The target was a DUF4440 domain-containing protein.

Target sequence: MELTQYTDEQLWEIGNALMDNLMQASTEIDHQSHVQDFTQRLSDIVQPEYFERVVKKYQQEKGLFTARTPVDIFRRESSVAFVWKQGFSLAKGEFVAEMVMMKVDGRWLVDHAAVF

Starting nanobody, numbered sequentially along the chain: EVQLVESGGGLVKPGGSLRLSCAASGFTVSEYNMAWFRQAPGKEREFVSAITLFGSTYYADSVKGRFTISRDNAKNSLYLQMNSLRAEDTAVYYCAASTKPSKFIRYPDYMDYWGQGTLVTVSS

Predicted structure:
Amino acid sequence: MELTQYTDEQLWEIGNALMDNLMQASTEIDHQSHVQDFTQRLSDIVQPEYFERVVKKYQQEKGLFTARTPVDIFRRESSVAFVWKQGFSLAKGEFVAEMVMMKVDGRWLVDHAAVF
Amino acid sequence: EVQLVESGGGLVKPGGSLRLSCAASGFTVSEYNMAWFRQAPGKEREFVSAITLFGSTYYADSVKGRFTISRDNAKNSLYLQMNSLRAEDTAVYYCAASTKPSKFIRYPDYMDYWGQGTLVTVSS
Repeated sequence: MELTQYTDEQLWEIGNALMDNLMQASTEIDHQSHVQDFTQRLSDIVQPEYFERVVKKYQQEKGLFTARTPVDIFRRESSVAFVWKQGFSLAKGEFVAEMVMMKVDGRWLVDHAAVF
Repeated sequence: EVQLVESGGGLVKPGGSLRLSCAASGFTVSEYNMAWFRQAPGKEREFVSAITLFGSTYYADSVKGRFTISRDNAKNSLYLQMNSLRAEDTAVYYCAASTKPSKFIRYPDYMDYWGQGTLVTVSS
């Protein structure tokens, strides 16, 4: 119901902004900026030590995030999921980037983000 | 040496279309946040559109639905397709590039490189 007030274009714009921020912060190894728009649940999972381990591993193996290409958007009852094709600077081929956002107390927050 | 060279400006009637190009040299456009700004006489330079290094696109409210930003990595170029032009779109249009975080992409002060601009005049 709450989501019916948004067009797909509006949701993509919000989702892309959230994803741009968390990916830029990941590239800079900046935990505080990375989790600034996370739900409490996701923040509890993505602690500084875990974050640094994940970032150092992918940067060593694949390099830095490059372009995302939108694949699709999925509306759920109270959340929105996104899928992109993801590139990396030192790896060939296409990877999957995914994110789930939900509106909590008037703010759009990230509840899931992964690249594989 | 970094260079940004705009082209495609000119005189066009209201309701018409124009495609601006920005050829980049000295860097790879896909590695930077890229933006179009414009400046009308006596006004501050204002944000028009941007594409981040991640491929996300943004538009000023005044141009949404009429303008489309794109890039061609093979030609190392940035484009702005301008449709349904209005007199208020008359300005010098600038291509710009930034190494700063994408959240600053709307702000001229955060651009590291600028082209010299191309004049767009929308007039009967």

Every structure and binding outcome here came from prediction rather than measurement.

## Round 1

F54M/G55E/R106K was computed to bind far more weakly than the starting design, which remained the incumbent. In the binder's CDR2, F54 had rested against target D20, M23, Q24 and F65, its backbone hydrogen-bonded to that of target R68. Binder G55 had made no lasting contact, and R106 had only grazed target E13. The variant could not be placed reliably, perhaps because it lost the aromatic ring or the glycine's backbone freedom.

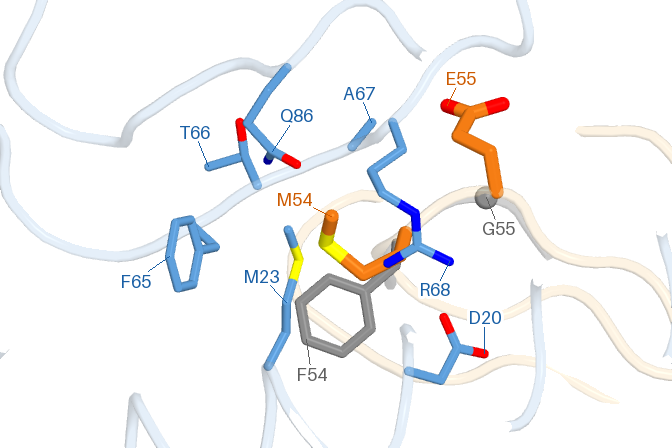
F54M/G55E laid onto the incumbent's pose near target D20, M23, F65 and R68, with old side chains gray, new ones orange and target residues blue. Here and below, any dashes link polar atoms that lie close in one sampled model; the description keeps to bonds found in a majority of the models.

## Round 2

With S56Y/P101N present, the binder's hold was predicted to loosen sharply. Binder S56 had sat against target N16 and hydrogen-bonded to target D20 and R68, whereas P101 in CDR3 had only brushed target Q24 and E28. No dependable pose emerged. Tyrosine keeps a hydroxyl, but probably carried it too far out to replace the serine's.

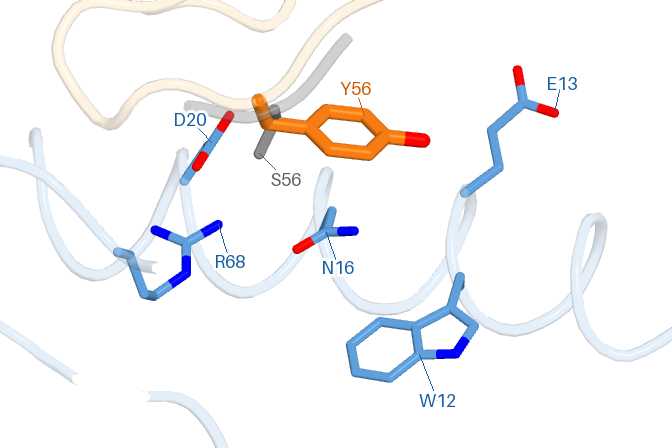
S56Y beside target N16, D20 and R68.

## Round 3

The F54Q/Y58D mutant was expected to bind much less avidly than the incumbent. Binder Y58 had hydrogen-bonded to target D20, and an aspartate there would be both shorter and liable to repel that carboxylate. Glutamine meanwhile replaced the binder's packed F54 ring with a polar amide. With the complex ill defined, either edit could have been responsible.

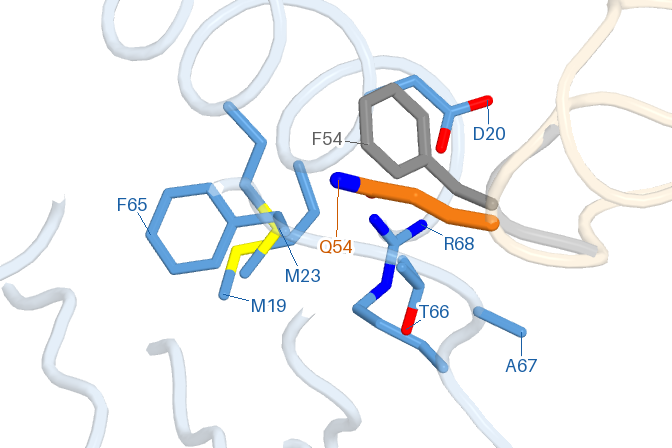
F54Q laid onto the incumbent's pose near target D20, M23 and F65.

## Round 4

The takeaway for F54S/Y58M was that predicted binding deteriorated badly. Serine is too small to cover target M23 and F65 as the phenylalanine had, and methionine has no hydroxyl to offer target D20. The binder found no convincing placement, this time without any added charge to blame.

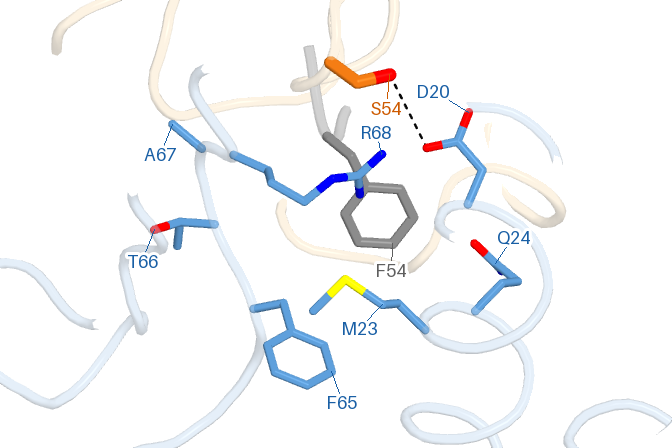
F54S with target D20, M23, Q24 and F65.

## Round 5

For T52H/L53S, the computation gave far weaker binding. Binder T52 had also hydrogen-bonded to target D20, while L53 had lightly touched target Q24, F65, T66 and A67. The new pose was too uncertain to read, but a histidine ring may have crowded the hydroxyls gathered around that aspartate.

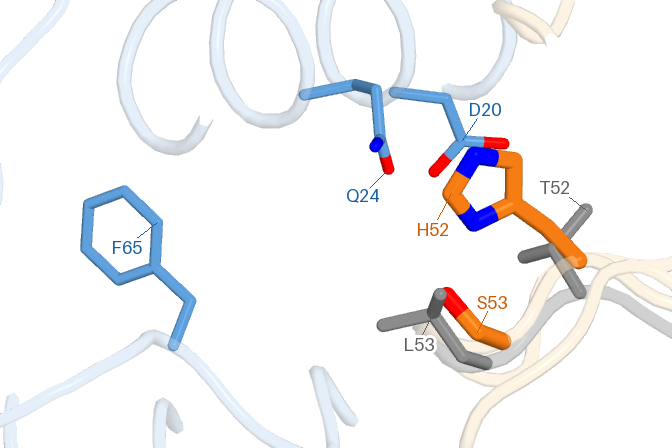
T52H/L53S near target D20, Q24 and F65.

## Round 6

Once S56W/S102T was in place, the modelled hold loosened greatly. S102 in CDR3 had only skimmed target D20, and threonine was a modest change. The likelier cause was tryptophan, a bulky ring where a serine had fitted among target N16, D20 and R68, though there was no trustworthy pose to confirm it.

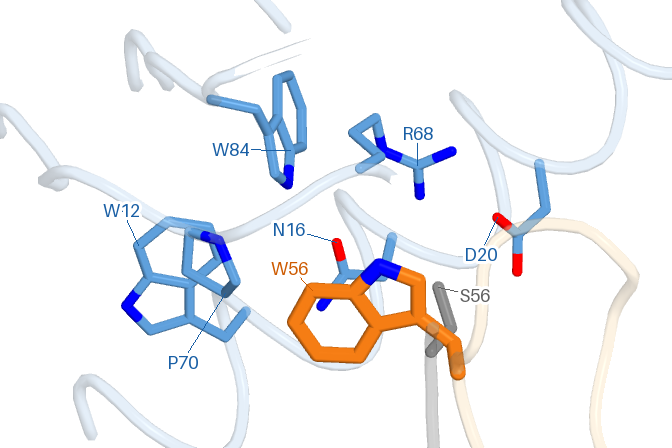
S56W among target W12, N16, D20 and R68.

## Round 7

The S98T/S102P mutant was predicted to bind more avidly, and it became the incumbent. Binder P102 packed against target D20 and Q24, where the serine had hardly reached D20, and its neighbour P101 now settled onto target Q24. Binder position 98 made no steady contact before or after. Proline may have helped by stiffening this stretch of CDR3, but the edits were not tested apart.

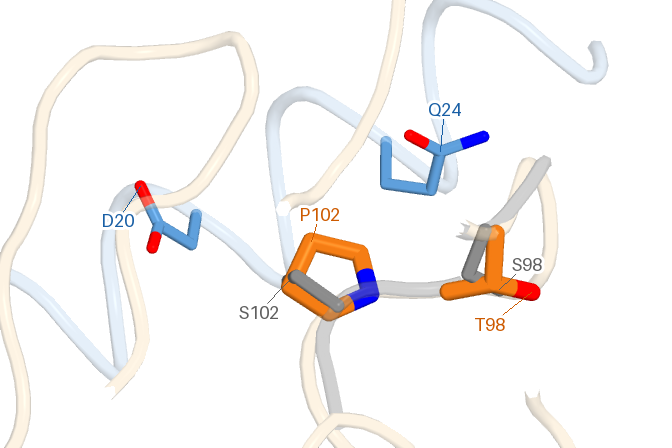
S98T/S102P with target D20 and Q24.

## Round 8

L53N/F54R came down to a steep fall in predicted binding. Binder L53 had been peripheral, so suspicion fell mainly on the arginine, which brought a flexible, charged side chain to where the F54 ring had met nonpolar target M23 and F65. The variant had no reliable pose.

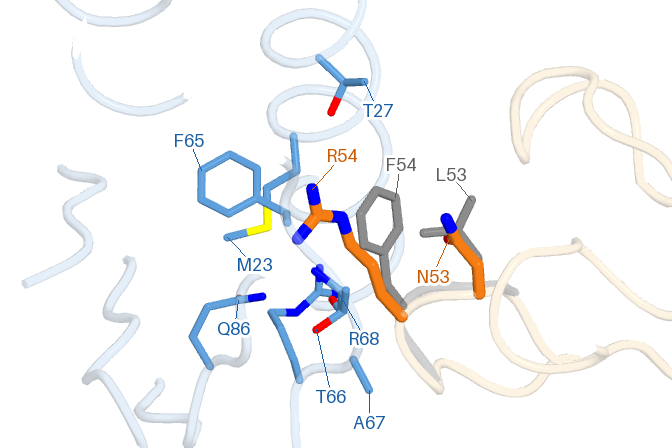
L53N/F54R laid onto the incumbent's pose near target M23, F65 and R68.

## Round 9

Computed binding for F54E/S56K was far weaker than the incumbent's. Opposite charges might have looked attractive beside target R68 and D20, but no credible complex formed. Glutamate would be costly to bury in the phenylalanine's place, and lysine was probably too long to reproduce the serine's hydrogen bonds to those target residues.

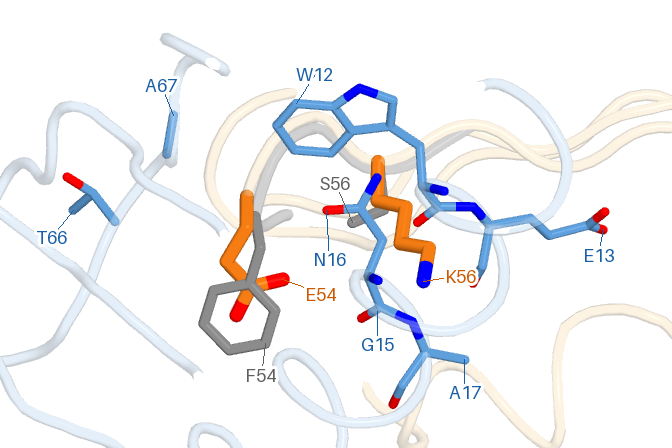
F54E/S56K laid onto the incumbent's pose near target E13, N16, T66 and A67.

## Round 10

Given F54Y/S56K, the binder's grip was expected to slacken severely. Tyrosine preserved the ring that had lain against target M23 and F65, yet the placement was again doubtful. That pointed toward the lysine, which removed the serine's link to target D20 and R68, although the tyrosine's extra hydroxyl could not be cleared.

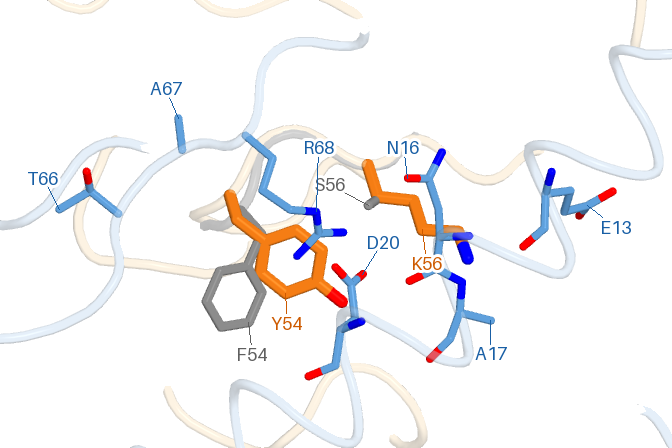
F54Y/S56K laid onto the incumbent's pose near target N16, D20 and R68.

## Round 11

The T52N/Y58R/P102N mutant was modelled as binding far less avidly. In the incumbent, binder Y58 had lain against target E13 and A17, hydrogen-bonding to the A17 backbone and to D20. Binder T52 had also bonded to that aspartate, and P102 had packed on target D20 and Q24. Disturbing so much around one residue plausibly explained why no clear pose survived.

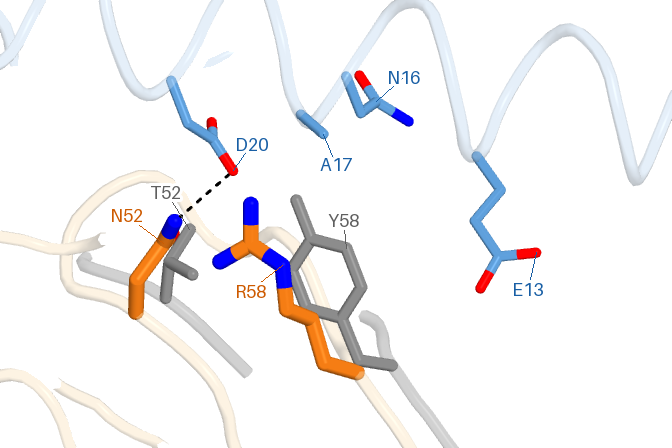
T52N/Y58R with target E13, N16, A17 and D20.

## Round 12

The upshot of T52S/P101G/F104Y was that predicted binding improved, and all three edits were carried forward. Binder S52 kept the hydrogen bond to target D20, G101 gave up most of the proline's contact with target Q24, and position 104 still had no steady partner. Elsewhere, binder T99 gained a backbone hydrogen bond to target Q24, and P102 added packing on target N21. Glycine may have let CDR3 reseat itself, though no single edit could be credited.

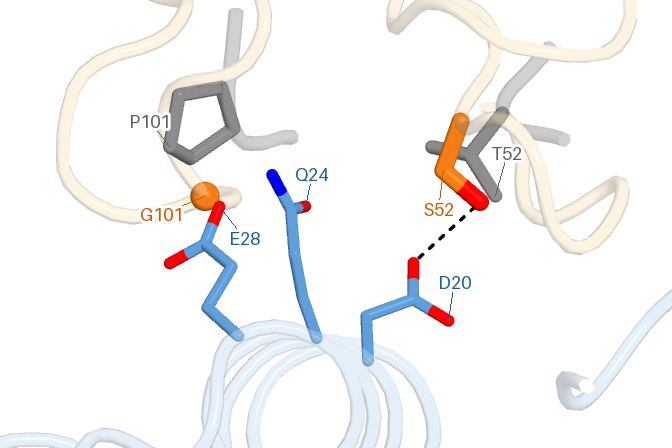
T52S/P101G near target D20, Q24 and E28.

## Round 13

Y32I/Y110K was computed to bind more tightly and became the new incumbent. Neither binder position, 32 in CDR1 or 110 in CDR3, held a steady contact with the target before or after. The contacts therefore did not explain the gain.

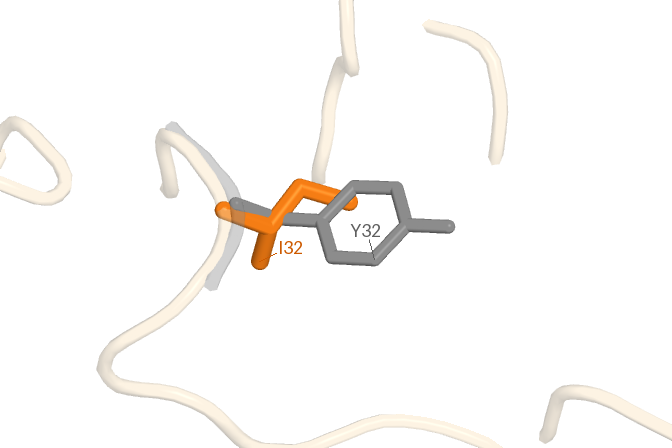
Y32I, with no target residue close enough to be drawn.

## Round 14

With F54Y/S56L/K103T present, the hold was predicted to loosen drastically. Leucine's side chain could not hydrogen-bond to target D20 and R68 as the serine had, and threonine probably lacked the reach that let binder K103 bond to target Q36. The pose was unresolved, and tyrosine at binder position 54 was again confounded by a larger residue at 56.

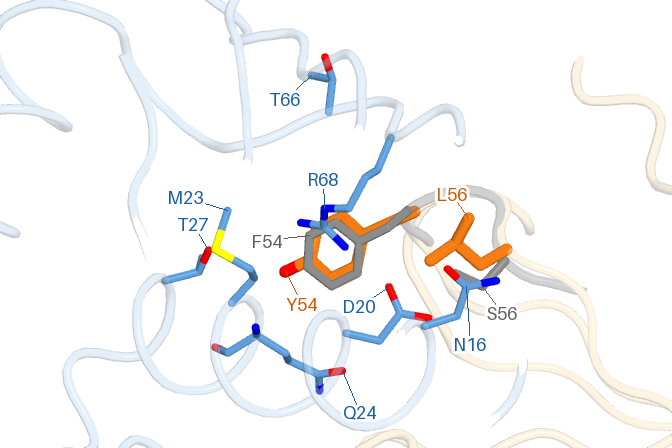
F54Y/S56L among target N16, D20, M23 and R68.

## Round 15

The S52R/T99Y mutant was expected to bind far less avidly than the incumbent. Arginine could in principle pair with target D20, but only the small threonine and serine had served at binder position 52, suggesting a lack of room. Binder T99 had bonded to target Q24 through its backbone, which a bulky tyrosine might have displaced. No firm pose was available to check either idea.

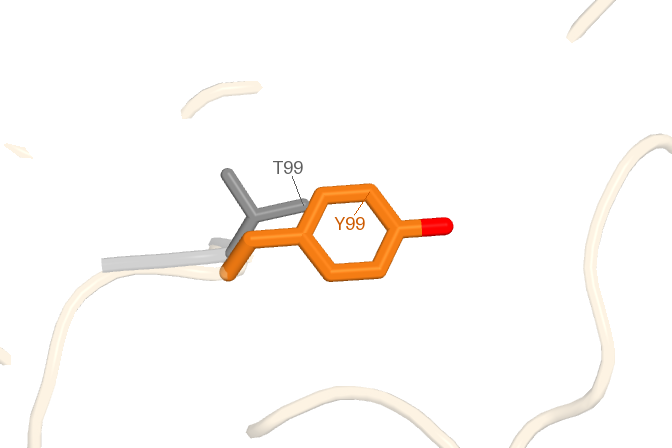
T99Y laid onto the incumbent's pose, with no target residue close enough to be drawn.

## Round 16

The takeaway for G101S/P102S was that predicted binding held about steady, so the incumbent stayed. Binder S102 traded the proline's packing on target D20, N21 and Q24 for a backbone hydrogen bond to Q24, while S101 only grazed target N21 and Q24. Binder R106 also gained a salt bridge to target E13. The changes apparently balanced, so proline was not essential in this version of the loop.

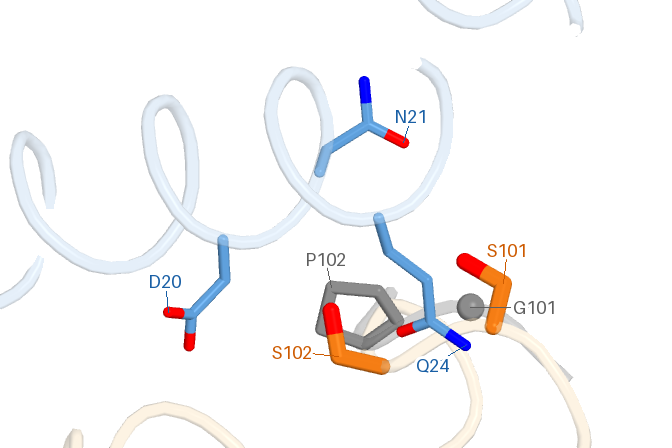
G101S/P102S beside target D20, N21 and Q24.

## Round 17

For S52K/L53T/F54H, computed binding was much weaker. Lysine removed the short hydroxyl that had bonded to target D20, and histidine offered target M23 and F65 a smaller, more polar ring. Binder L53 had merely brushed target Q24, so its loss probably mattered least, but the variant could not be positioned with confidence.

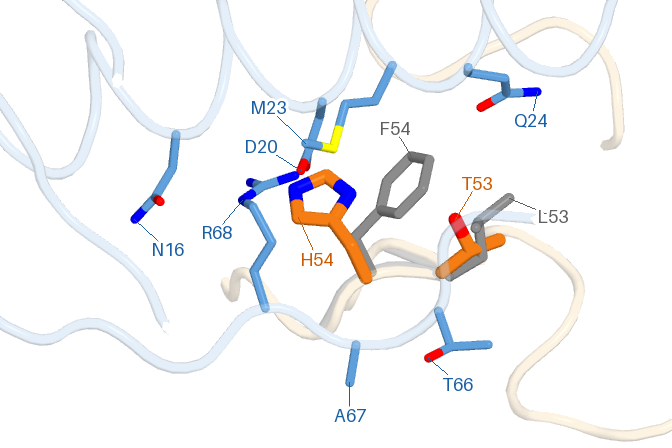
L53T/F54H laid onto the incumbent's pose near target D20, M23, Q24 and R68.

## Round 18

With N33Y/K100Q in place, the binder's hold was predicted to loosen, and the edits were not kept. N33 in CDR1 had hydrogen-bonded to target Q24, whereas tyrosine only skimmed target D20 and Q24. Binder position 100 lost its faint touch on that glutamine, and P102 stopped packing against it. New packing of binder F54 on target R68 and a salt bridge from binder R106 to target E13 apparently could not make up the loss.

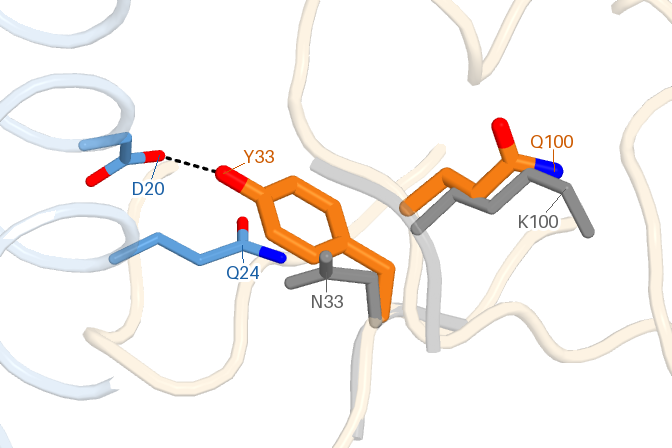
N33Y/K100Q with target D20 and Q24.

## Round 19

The L53K/S56F mutant was predicted to bind much less avidly than the incumbent. Binder L53 had scarcely met target Q24, whereas phenylalanine put a nonpolar ring in the serine's polar niche among target N16, D20 and R68. Like every other variant that enlarged binder position 56, this one yielded no reliable pose.

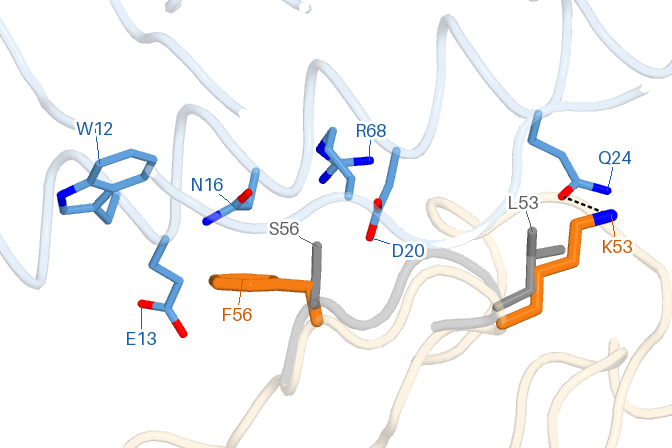
L53K/S56F near target N16, D20, Q24 and R68.

## What this target wants from a binder

The best design came from round 13 and carried Y32I/T52S/S98T/P101G/S102P/F104Y/Y110K. It was predicted to bind far better than the start, with a moderately confident interface.

Final sequence: EVQLVESGGGLVKPGGSLRLSCAASGFTVSEINMAWFRQAPGKEREFVSAISLFGSTYYADSVKGRFTISRDNAKNSLYLQMNSLRAEDTAVYYCAATTKGPKYIRYPDKMDYWGQGTLVTVSS

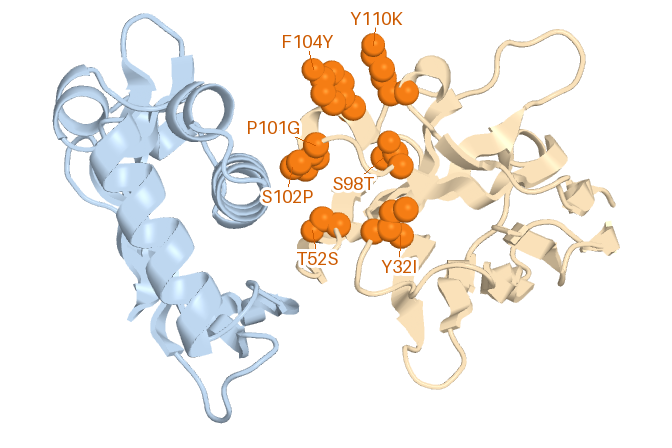
The final complex, with the target pale blue, the binder pale orange and side chains that differ from the start as orange spheres.

The predictions favored a CDR2 that surrounded target D20 with hydroxyls: serine or threonine at binder position 52, serine at 56 and tyrosine at 58. They also favored keeping binder F54, its ring against target D20, M23, Q24 and F65 and its backbone paired with target R68.

Target Q24 was the other focus, met by the amide of binder N33, the backbone of T99 and the ring of P102, although serines at binder 101 and 102 together did about as well. Binder K103 hydrogen-bonded to target Q36, and framework K64, never edited, formed a salt bridge with target E13.

The predictions disfavored variants with bulky or charged residues at binder 52 or 56, or with F54 or Y58 replaced, and less strongly the one with tyrosine at 33. Because edits always came in groups, these preferences remained inferences. The predicted gains came from variants that preserved the CDR2 contacts while changing CDR3 or positions away from the interface.